# Fitting a minibinder to an AraC-family regulator

The surface covered by this binder was a patch of helices and neighboring loops, where leucine, isoleucine, threonine and tyrosine side chains lay among charged residues. It belonged to an AraC-family transcriptional regulator from Sphingobacteriaceae, and the sequence here may be just one domain of that protein.

Target sequence: MLKAAKILEEQMTQKFPGVNALATSVQVSPSKLKRDFKKEHGLTPLEYFRTRQIIYITGMLNGRQKTIKELAMMLGFKKISAFSVWYRKISGTDII

The starting design was a helical minibinder of 86 residues: SEEEEFEEIVKNFGPEERKVLEENKEEFIKLRREAKENKWSRKEIRKKVEELMEKLKKEYPSLKKQQFRFIATELNRTIRLSLLNQ

This is the structural model for those sequences.
């Protein structure tokens, strides 16, 4: 499951690869991936992926390495407002 | 160093999470030190991190469950990585 988590971290600026694709990449069934990933990390693969995305976004903003607009566009949002709503939904806090 | 590791964690969090981390800095550093010294298993790391999160939820009732989940996830990940790099 460390390999699966590394794949998700490497792809966190892209869309979630999907449980089936992730399971294929680490050569297990989707059922085994979901079970073992949750046991290992306490989160589903999607929850882990979203957590890594929020931490990345927050770090980039804190370090002033990217603007809100740049991050929204990188993640495929067409409007900053949609990105902000998404960030709030996942993180529980407003983006600053 | 332990201080540098702590600051690398803090930089990835918003103001509310940073307040929790900074106000409890020594406890976080001690937890990470104990994990390294005792070579905790992945299960023990998760248990100890969760115990700390439950304590902090009582001390910071205004923070949301997602915020503690993010702190816990980063602690678990970085402790496990540091043990692998010993």
């Amino acid at each position: 499951m460390l390999k699966a988590a590394k794949i998700l971290e490497e792809q966190m600026t892209q869309k979630f690869p999907g449980v089936n694709a992730l399971a294929t990449s680490v050569q297990v069934s989707p059922s085994k991936l979901k079970r073992d990933f949750k046991k290992e990390h306490g989160l589903t693969p999607l929850e882990y992926f979203r957590t890594r995305q929020i931490i990345y976004i927050t770090g980039m903003l804190n370090g002033r390495q990217k603007t809100i607009k740049e991050l929204a566009m990188m993640l495929g949002f067409k409007k900053i407002s949609a990105f902000s709503v998404w960030y709030r939904k996942i993180s529980g806090t407003d983006i600053i | 160093s332990e201080e540098e590791e702590f600051e690398e964690i803090v930089k990835n969090f918003g103001p509310e999470e940073r307040k929790v981390l900074e106000e409890n800095k020594e406890e976080f550093i001690k937890l990470r030190r104990e994990a390294k010294e005792n070579k905790w298993s992945r299960k023990e790391i998760r248990k100890k991190v969760e115990e700390l999160m439950e304590k902090l939820k009582k001390e910071y009732p205004s923070l949301k469950k997602q915020q503690f989940r993010f702190i816990a996830t980063e602690l678990n990940r970085t402790i496990r990585l540091s043990l692998l790099n010993q």

All structures and binding changes were computed, not measured. Each candidate added one or more swaps to the baseline, the best design up to that point.

## 1. L63F/Q66N/F70P

The binder's Leu63, in a loop, had no lasting target contact. On helix 4, Gln66 rested against target Ser91, and Phe70 nestled among target Thr51, Ile54, Ile90 and Ser91. This candidate's predicted affinity sank far below the baseline, so the starting design stayed.

No reliable bound arrangement emerged. Proline may have distorted helix 4 while removing a broad hydrophobic contact, though the swaps were not tested separately.

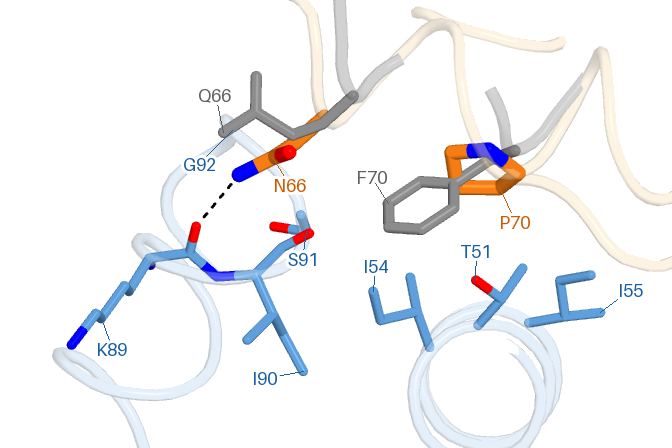
F70P and Q66N near target Thr51, Ile54, Ile90 and Ser91, with old side chains gray, new ones orange and target residues blue. The close-ups each come from a single predicted structure, whose polar contacts are dashed; the text goes by what most predictions agree on, which may be fewer bonds.

## 2. N12G/T73V

Asn12, on binder helix 1, leaned on target Ile55, while Thr73 on helix 4 met target Tyr48 and Thr51. Modelled engagement with the target intensified, and this became the baseline.

Gly12 only grazed the target. Valine kept threonine's partners and added target Leu43. Trading a hydroxyl for a methyl plausibly suited this largely nonpolar patch, but either swap could have supplied the gain.

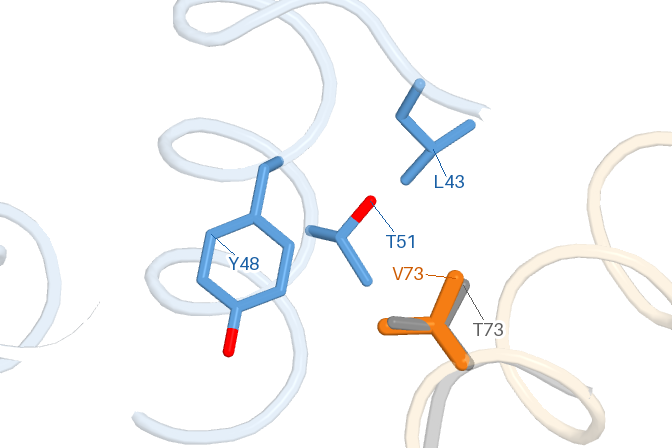
T73V beside target Leu43, Tyr48 and Thr51.

## 3. Q67H

Gln67, on binder helix 4, lay against target Thr93. In the prediction, Q67H made the binder stickier, and it was kept.

His67 settled on target Gly92, while binder Pro15 and Glu16 took up Thr93 through packing and a hydrogen bond, respectively. Binder Phe13 reached target Ile55, and binder Lys64 lost its hydrogen bond to the Gly92 backbone. The benefit may have come from this wider resettling.

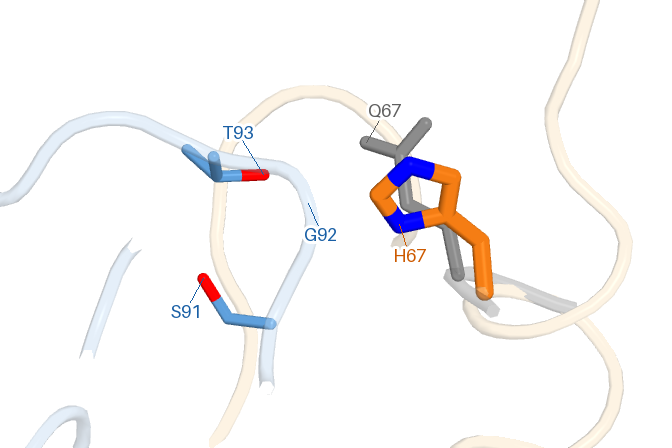
Q67H beside target Ser91, Gly92 and Thr93.

## 4. R42S/Q66K/F70I

Arg42, on binder helix 3, touched target Leu2 and formed a salt bridge with target Glu40. Binder Gln66 met target Ser91 and Gly92, and Phe70 held its original patch. Predicted affinity rose above the baseline, and all three swaps carried forward.

Ser42 hydrogen-bonded to target Glu40, Lys66 bonded to the backbone of target Lys89, and Ile70 sat against target Ile55 and Ser91. Binder Arg80 also gained hydrogen bonds to target His41 and the Glu40 backbone. The added polar contacts may have helped, but no single swap could be credited.

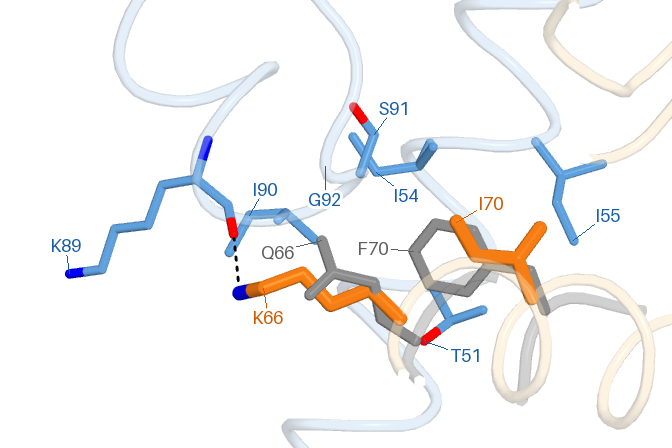
F70I and Q66K near target Ile54, Ile55, Lys89 and Ser91.

## 5. R77Y

Arg77, on binder helix 4, pressed against target Arg52 despite their shared positive charge. Computed engagement faded with R77Y, and arginine stayed.

Tyr77 contacted target Glu9 and Arg52, while binder Arg80 traded its hydrogen bond to target His41 for contact with target Leu2. That shift may have outweighed any relief from charge repulsion.

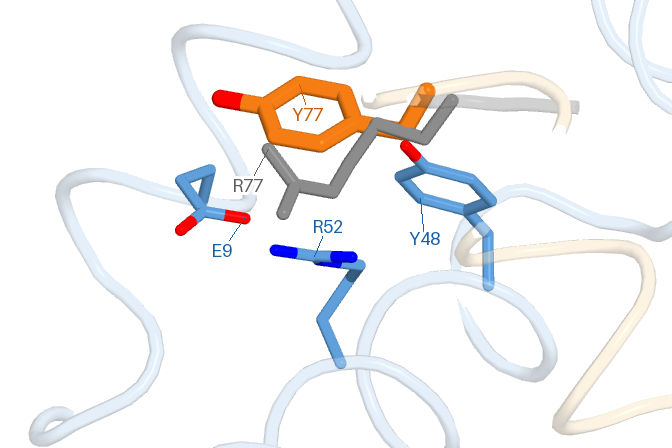
R77Y beside target Glu9, Tyr48 and Arg52.

## 6. R18E/I70K

Arg18, on binder helix 2, brushed target Asn62, and binder Ile70 lay against target Ile55 and Ser91. The pair made the binder far less sticky in the model and was dropped.

Glu18 had no stable partner. Lys70 met target Thr51 and Ser91, even bonding to the latter's backbone, but left Ile55. Placing a charge in a hydrophobic seat probably cost more than that bond returned, although R18E may have contributed.

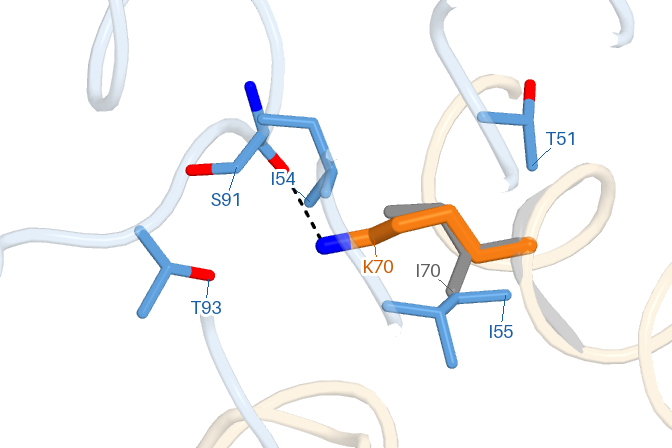
I70K near target Thr51, Ile54, Ile55 and Ser91.

## 7. F13L

Phe13, in the loop after binder helix 1, hydrogen-bonded through its backbone to target Asn62. Predicted affinity climbed, and F13L joined the baseline.

Leu13 kept that bond. Farther away, binder Arg69 gained hydrogen bonds to target Thr51 and the Ile90 backbone, and binder Val73 reached target Ile55. The smaller side chain perhaps let helix 4 seat more closely.

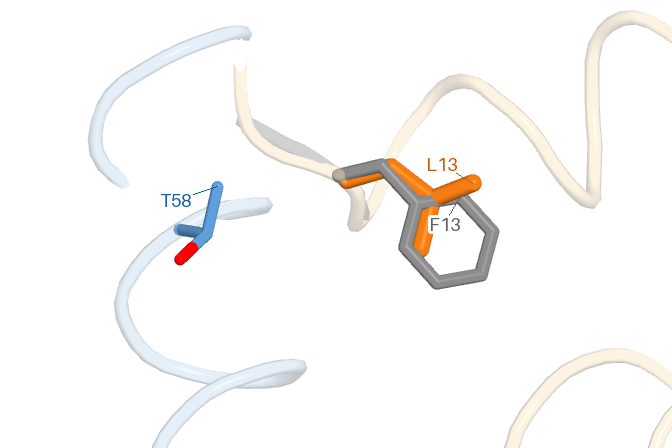
F13L near target Thr58.

## 8. K43E

Lys43, on binder helix 3, had no consistent target partner. Modelled engagement remained steady, and the baseline was unchanged.

Glu43 only skimmed target Lys39, apparently too lightly for the opposite charges to matter.

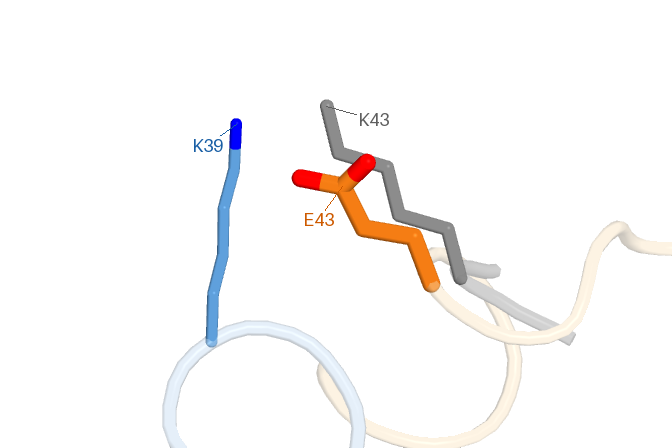
K43E near target Lys39.

## 9. K66I/R69K/R77G

Along binder helix 4, Lys66 contacted target Lys89 and Ser91, Arg69 linked target Leu43, Thr51 and Ile90, and Arg77 met target Arg52. Expected affinity fell far below the baseline, and the candidate was set aside.

The binder could not be placed with confidence. Losing hydrogen-bonding groups and putting flexible glycine into the helix were both plausible causes.

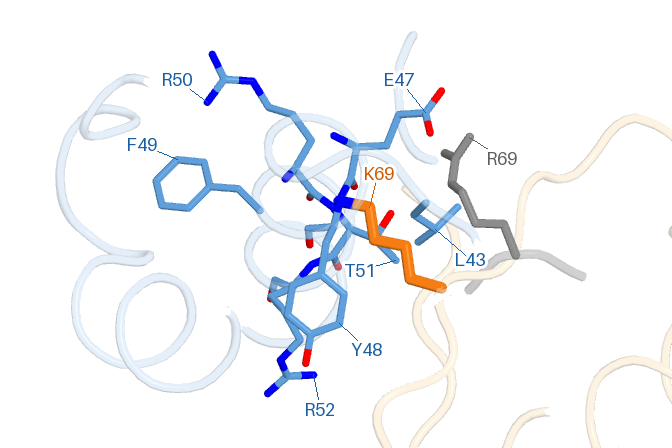
R69K, with the variant laid onto the earlier design's pose, near target Leu43, Tyr48 and Thr51.

## 10. E16D/R46P/R69W

Glu16, on binder helix 2, hydrogen-bonded to target Thr93. Arg46, on helix 3, bonded to the backbone of target Lys39 and Glu40 and touched His41, while binder Arg69 bridged target Thr51 and Ile90. Predicted engagement weakened, so the baseline held.

Asp16 preserved its bond, but Pro46 hardly reached target Glu40, and Trp69 merely rested on target Leu43 and Glu47. The arginines' lost hydrogen bonds offered a likely explanation.

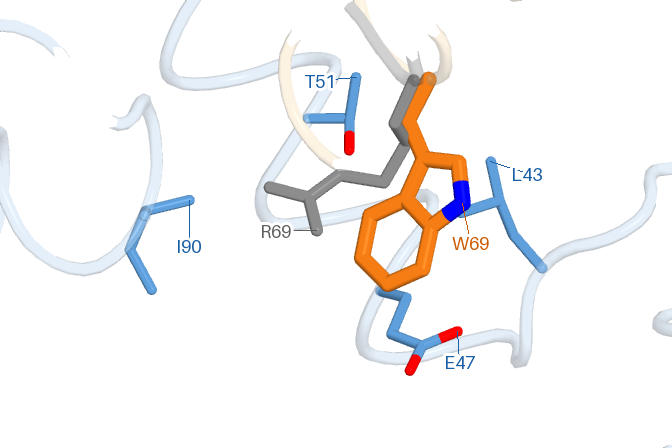
R69W among target Leu43, Glu47, Thr51 and Ile90.

## 11. V10Q/L13S/R69L

Val10, on binder helix 1, grazed target Asn62, the backbone partner of binder Leu13. Binder Arg69 held target Leu43, Thr51 and Ile90. These swaps left the modelled binder much less sticky and were discarded.

Gln10 and Ser13 preserved the Asn62 contacts, but Leu69 kept only Leu43. Binder Pro15 let go of target Thr93, and binder His67 and Ile70 lost contacts with target Ser91, suggesting a broad loosening.

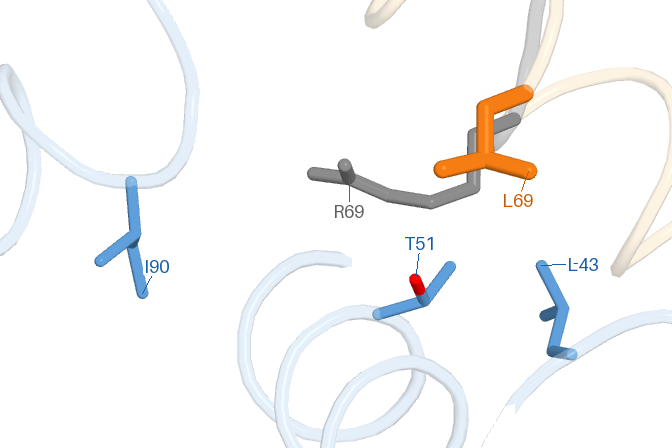
R69L beside target Leu43, Thr51 and Ile90.

## 12. E27D

Glu27, on binder helix 2, sat away from the target. Predicted affinity stayed level with the baseline, and the swap was not adopted.

Asp27 made no contact either, which probably explained the indifference. Hydrogen bonds from binder Arg46 to target Lys39 and binder His67 to target Ser91 disappeared without evident cost.

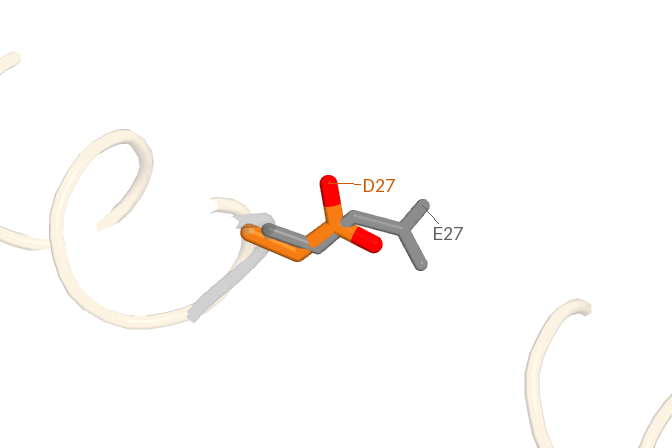
E27D, with no target residue close enough to draw.

## 13. V10D

Binder Val10 had only a glancing contact with target Asn62. Computed engagement faded sharply with V10D, and valine remained.

Asp10 found no target partner, and binder His67 and Arg69 lost their hydrogen bonds across the interface. Valine may have supported the binder's own packing, which a charge could upset.

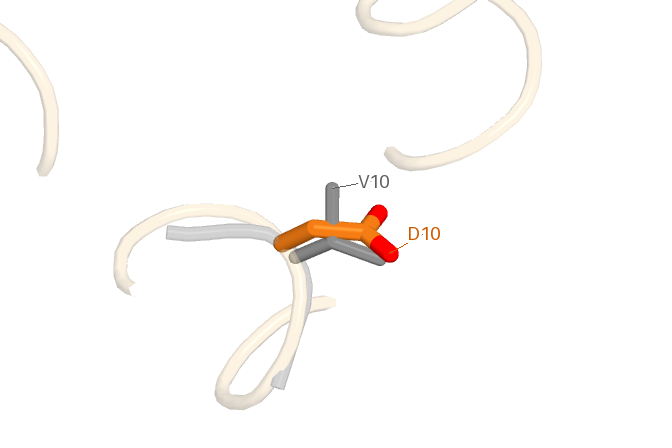
V10D, with no target residue near enough to show.

## 14. R69L

This swap isolated binder Arg69, which lay on target Leu43 and bonded to Thr51 and the Ile90 backbone. R69L made the binder less sticky in the prediction and was not kept.

Leucine retained the Leu43 contact but could not make arginine's hydrogen bonds, the likely source of the loss. The steeper fall in candidate 11 suggested that V10Q, L13S or both had done additional harm.

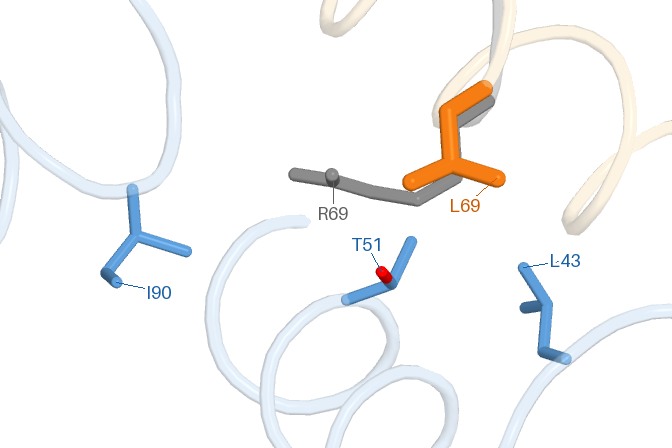
R69L with target Leu43, Thr51 and Ile90.

## 15. V10T/R18N/R77D

Binder Val10 and Arg18 both brushed target Asn62, while binder Arg77 faced target Arg52. Predicted affinity roughly matched the baseline, which stayed in place.

Asp77 formed a salt bridge with target Arg52 and a hydrogen bond with target Tyr48. Thr10, close to valine in shape, still grazed Asn62, but Asn18 did not. The new bonds either added little or were offset by the other swaps.

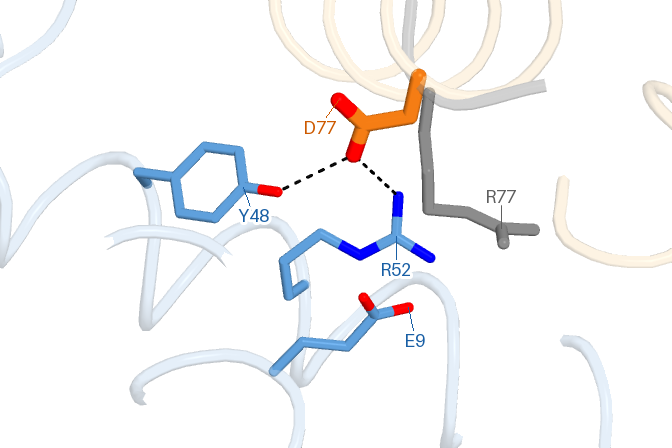
R77D beside target Glu9, Tyr48 and Arg52.

## 16. E74V

Glu74, on binder helix 4, formed a salt bridge with target Arg52 and leaned on target Ile55. Modelled engagement dropped steeply, so glutamate was retained.

Val74 still touched Ile55, but the salt bridge vanished and the binder sat differently. The charge pair probably helped set its orientation.

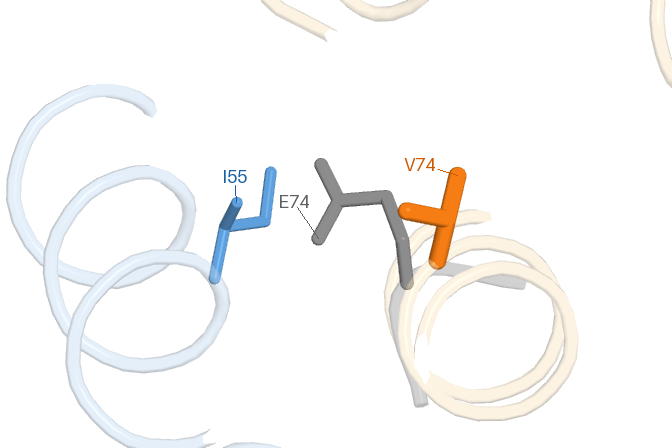
E74V near target Ile55, with the old binder laid onto the new pose.

## 17. K66R/H67Q/V73F

Binder Lys66 and His67 engaged the target stretch from Lys89 to Gly92, and binder Val73 fitted against target Tyr48, Thr51 and Ile55. The trio rendered the binder far less sticky in the model and was rejected.

Phe73 additionally reached target Leu43 and Arg52, and Arg66 bonded to the backbone of target Ser91. However, Gln67 lost steady contact, and binder Pro15 and Glu16 released target Thr93. The bulky ring may have wedged the surfaces apart, though this candidate also undid the helpful Q67H.

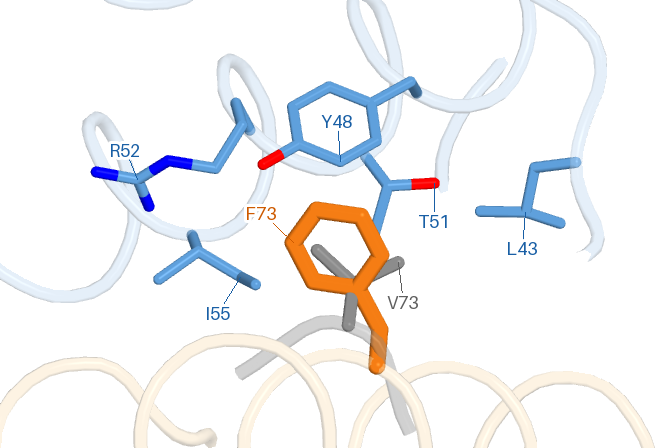
V73F among target Leu43, Tyr48, Thr51, Arg52 and Ile55.

## What this target wants

The best design was candidate 7, carrying N12G/F13L/R42S/Q66K/Q67H/F70I/T73V. It was predicted to bind far better than the start, with a confidently modelled interface.

Final sequence: SEEEEFEEIVKGLGPEERKVLEENKEEFIKLRREAKENKWSSKEIRKKVEELMEKLKKEYPSLKKKHFRIIAVELNRTIRLSLLNQ

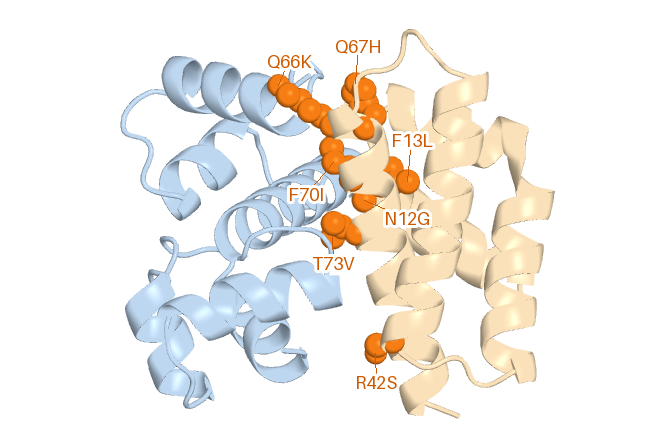
The final complex, with the target pale blue, the binder pale orange and side chains that differ from the start as orange spheres.

Binder helix 4 carried most of the interface. The predictions favored designs with compact hydrophobic side chains, Ile70 and Val73, around target Ile55. They also favored polar anchors nearby: Glu74 paired with target Arg52, and Arg69 reaching target Thr51 and the Ile90 backbone. Histidine outperformed glutamine at binder position 67, and leucine outperformed phenylalanine at 13. Binder Glu16, Arg46 and Lys66 supplied further hydrogen bonds, though none was tested alone.

The predictions argued against aspartate at binder position 10, tyrosine at 77 and nonpolar replacements at 69 or 74. Less certainly, since these came with other swaps, they disfavored proline or glycine within helix 4, a charge at 70 and a large ring at 73. Overall, they favored a snug hydrophobic center with its polar anchors intact.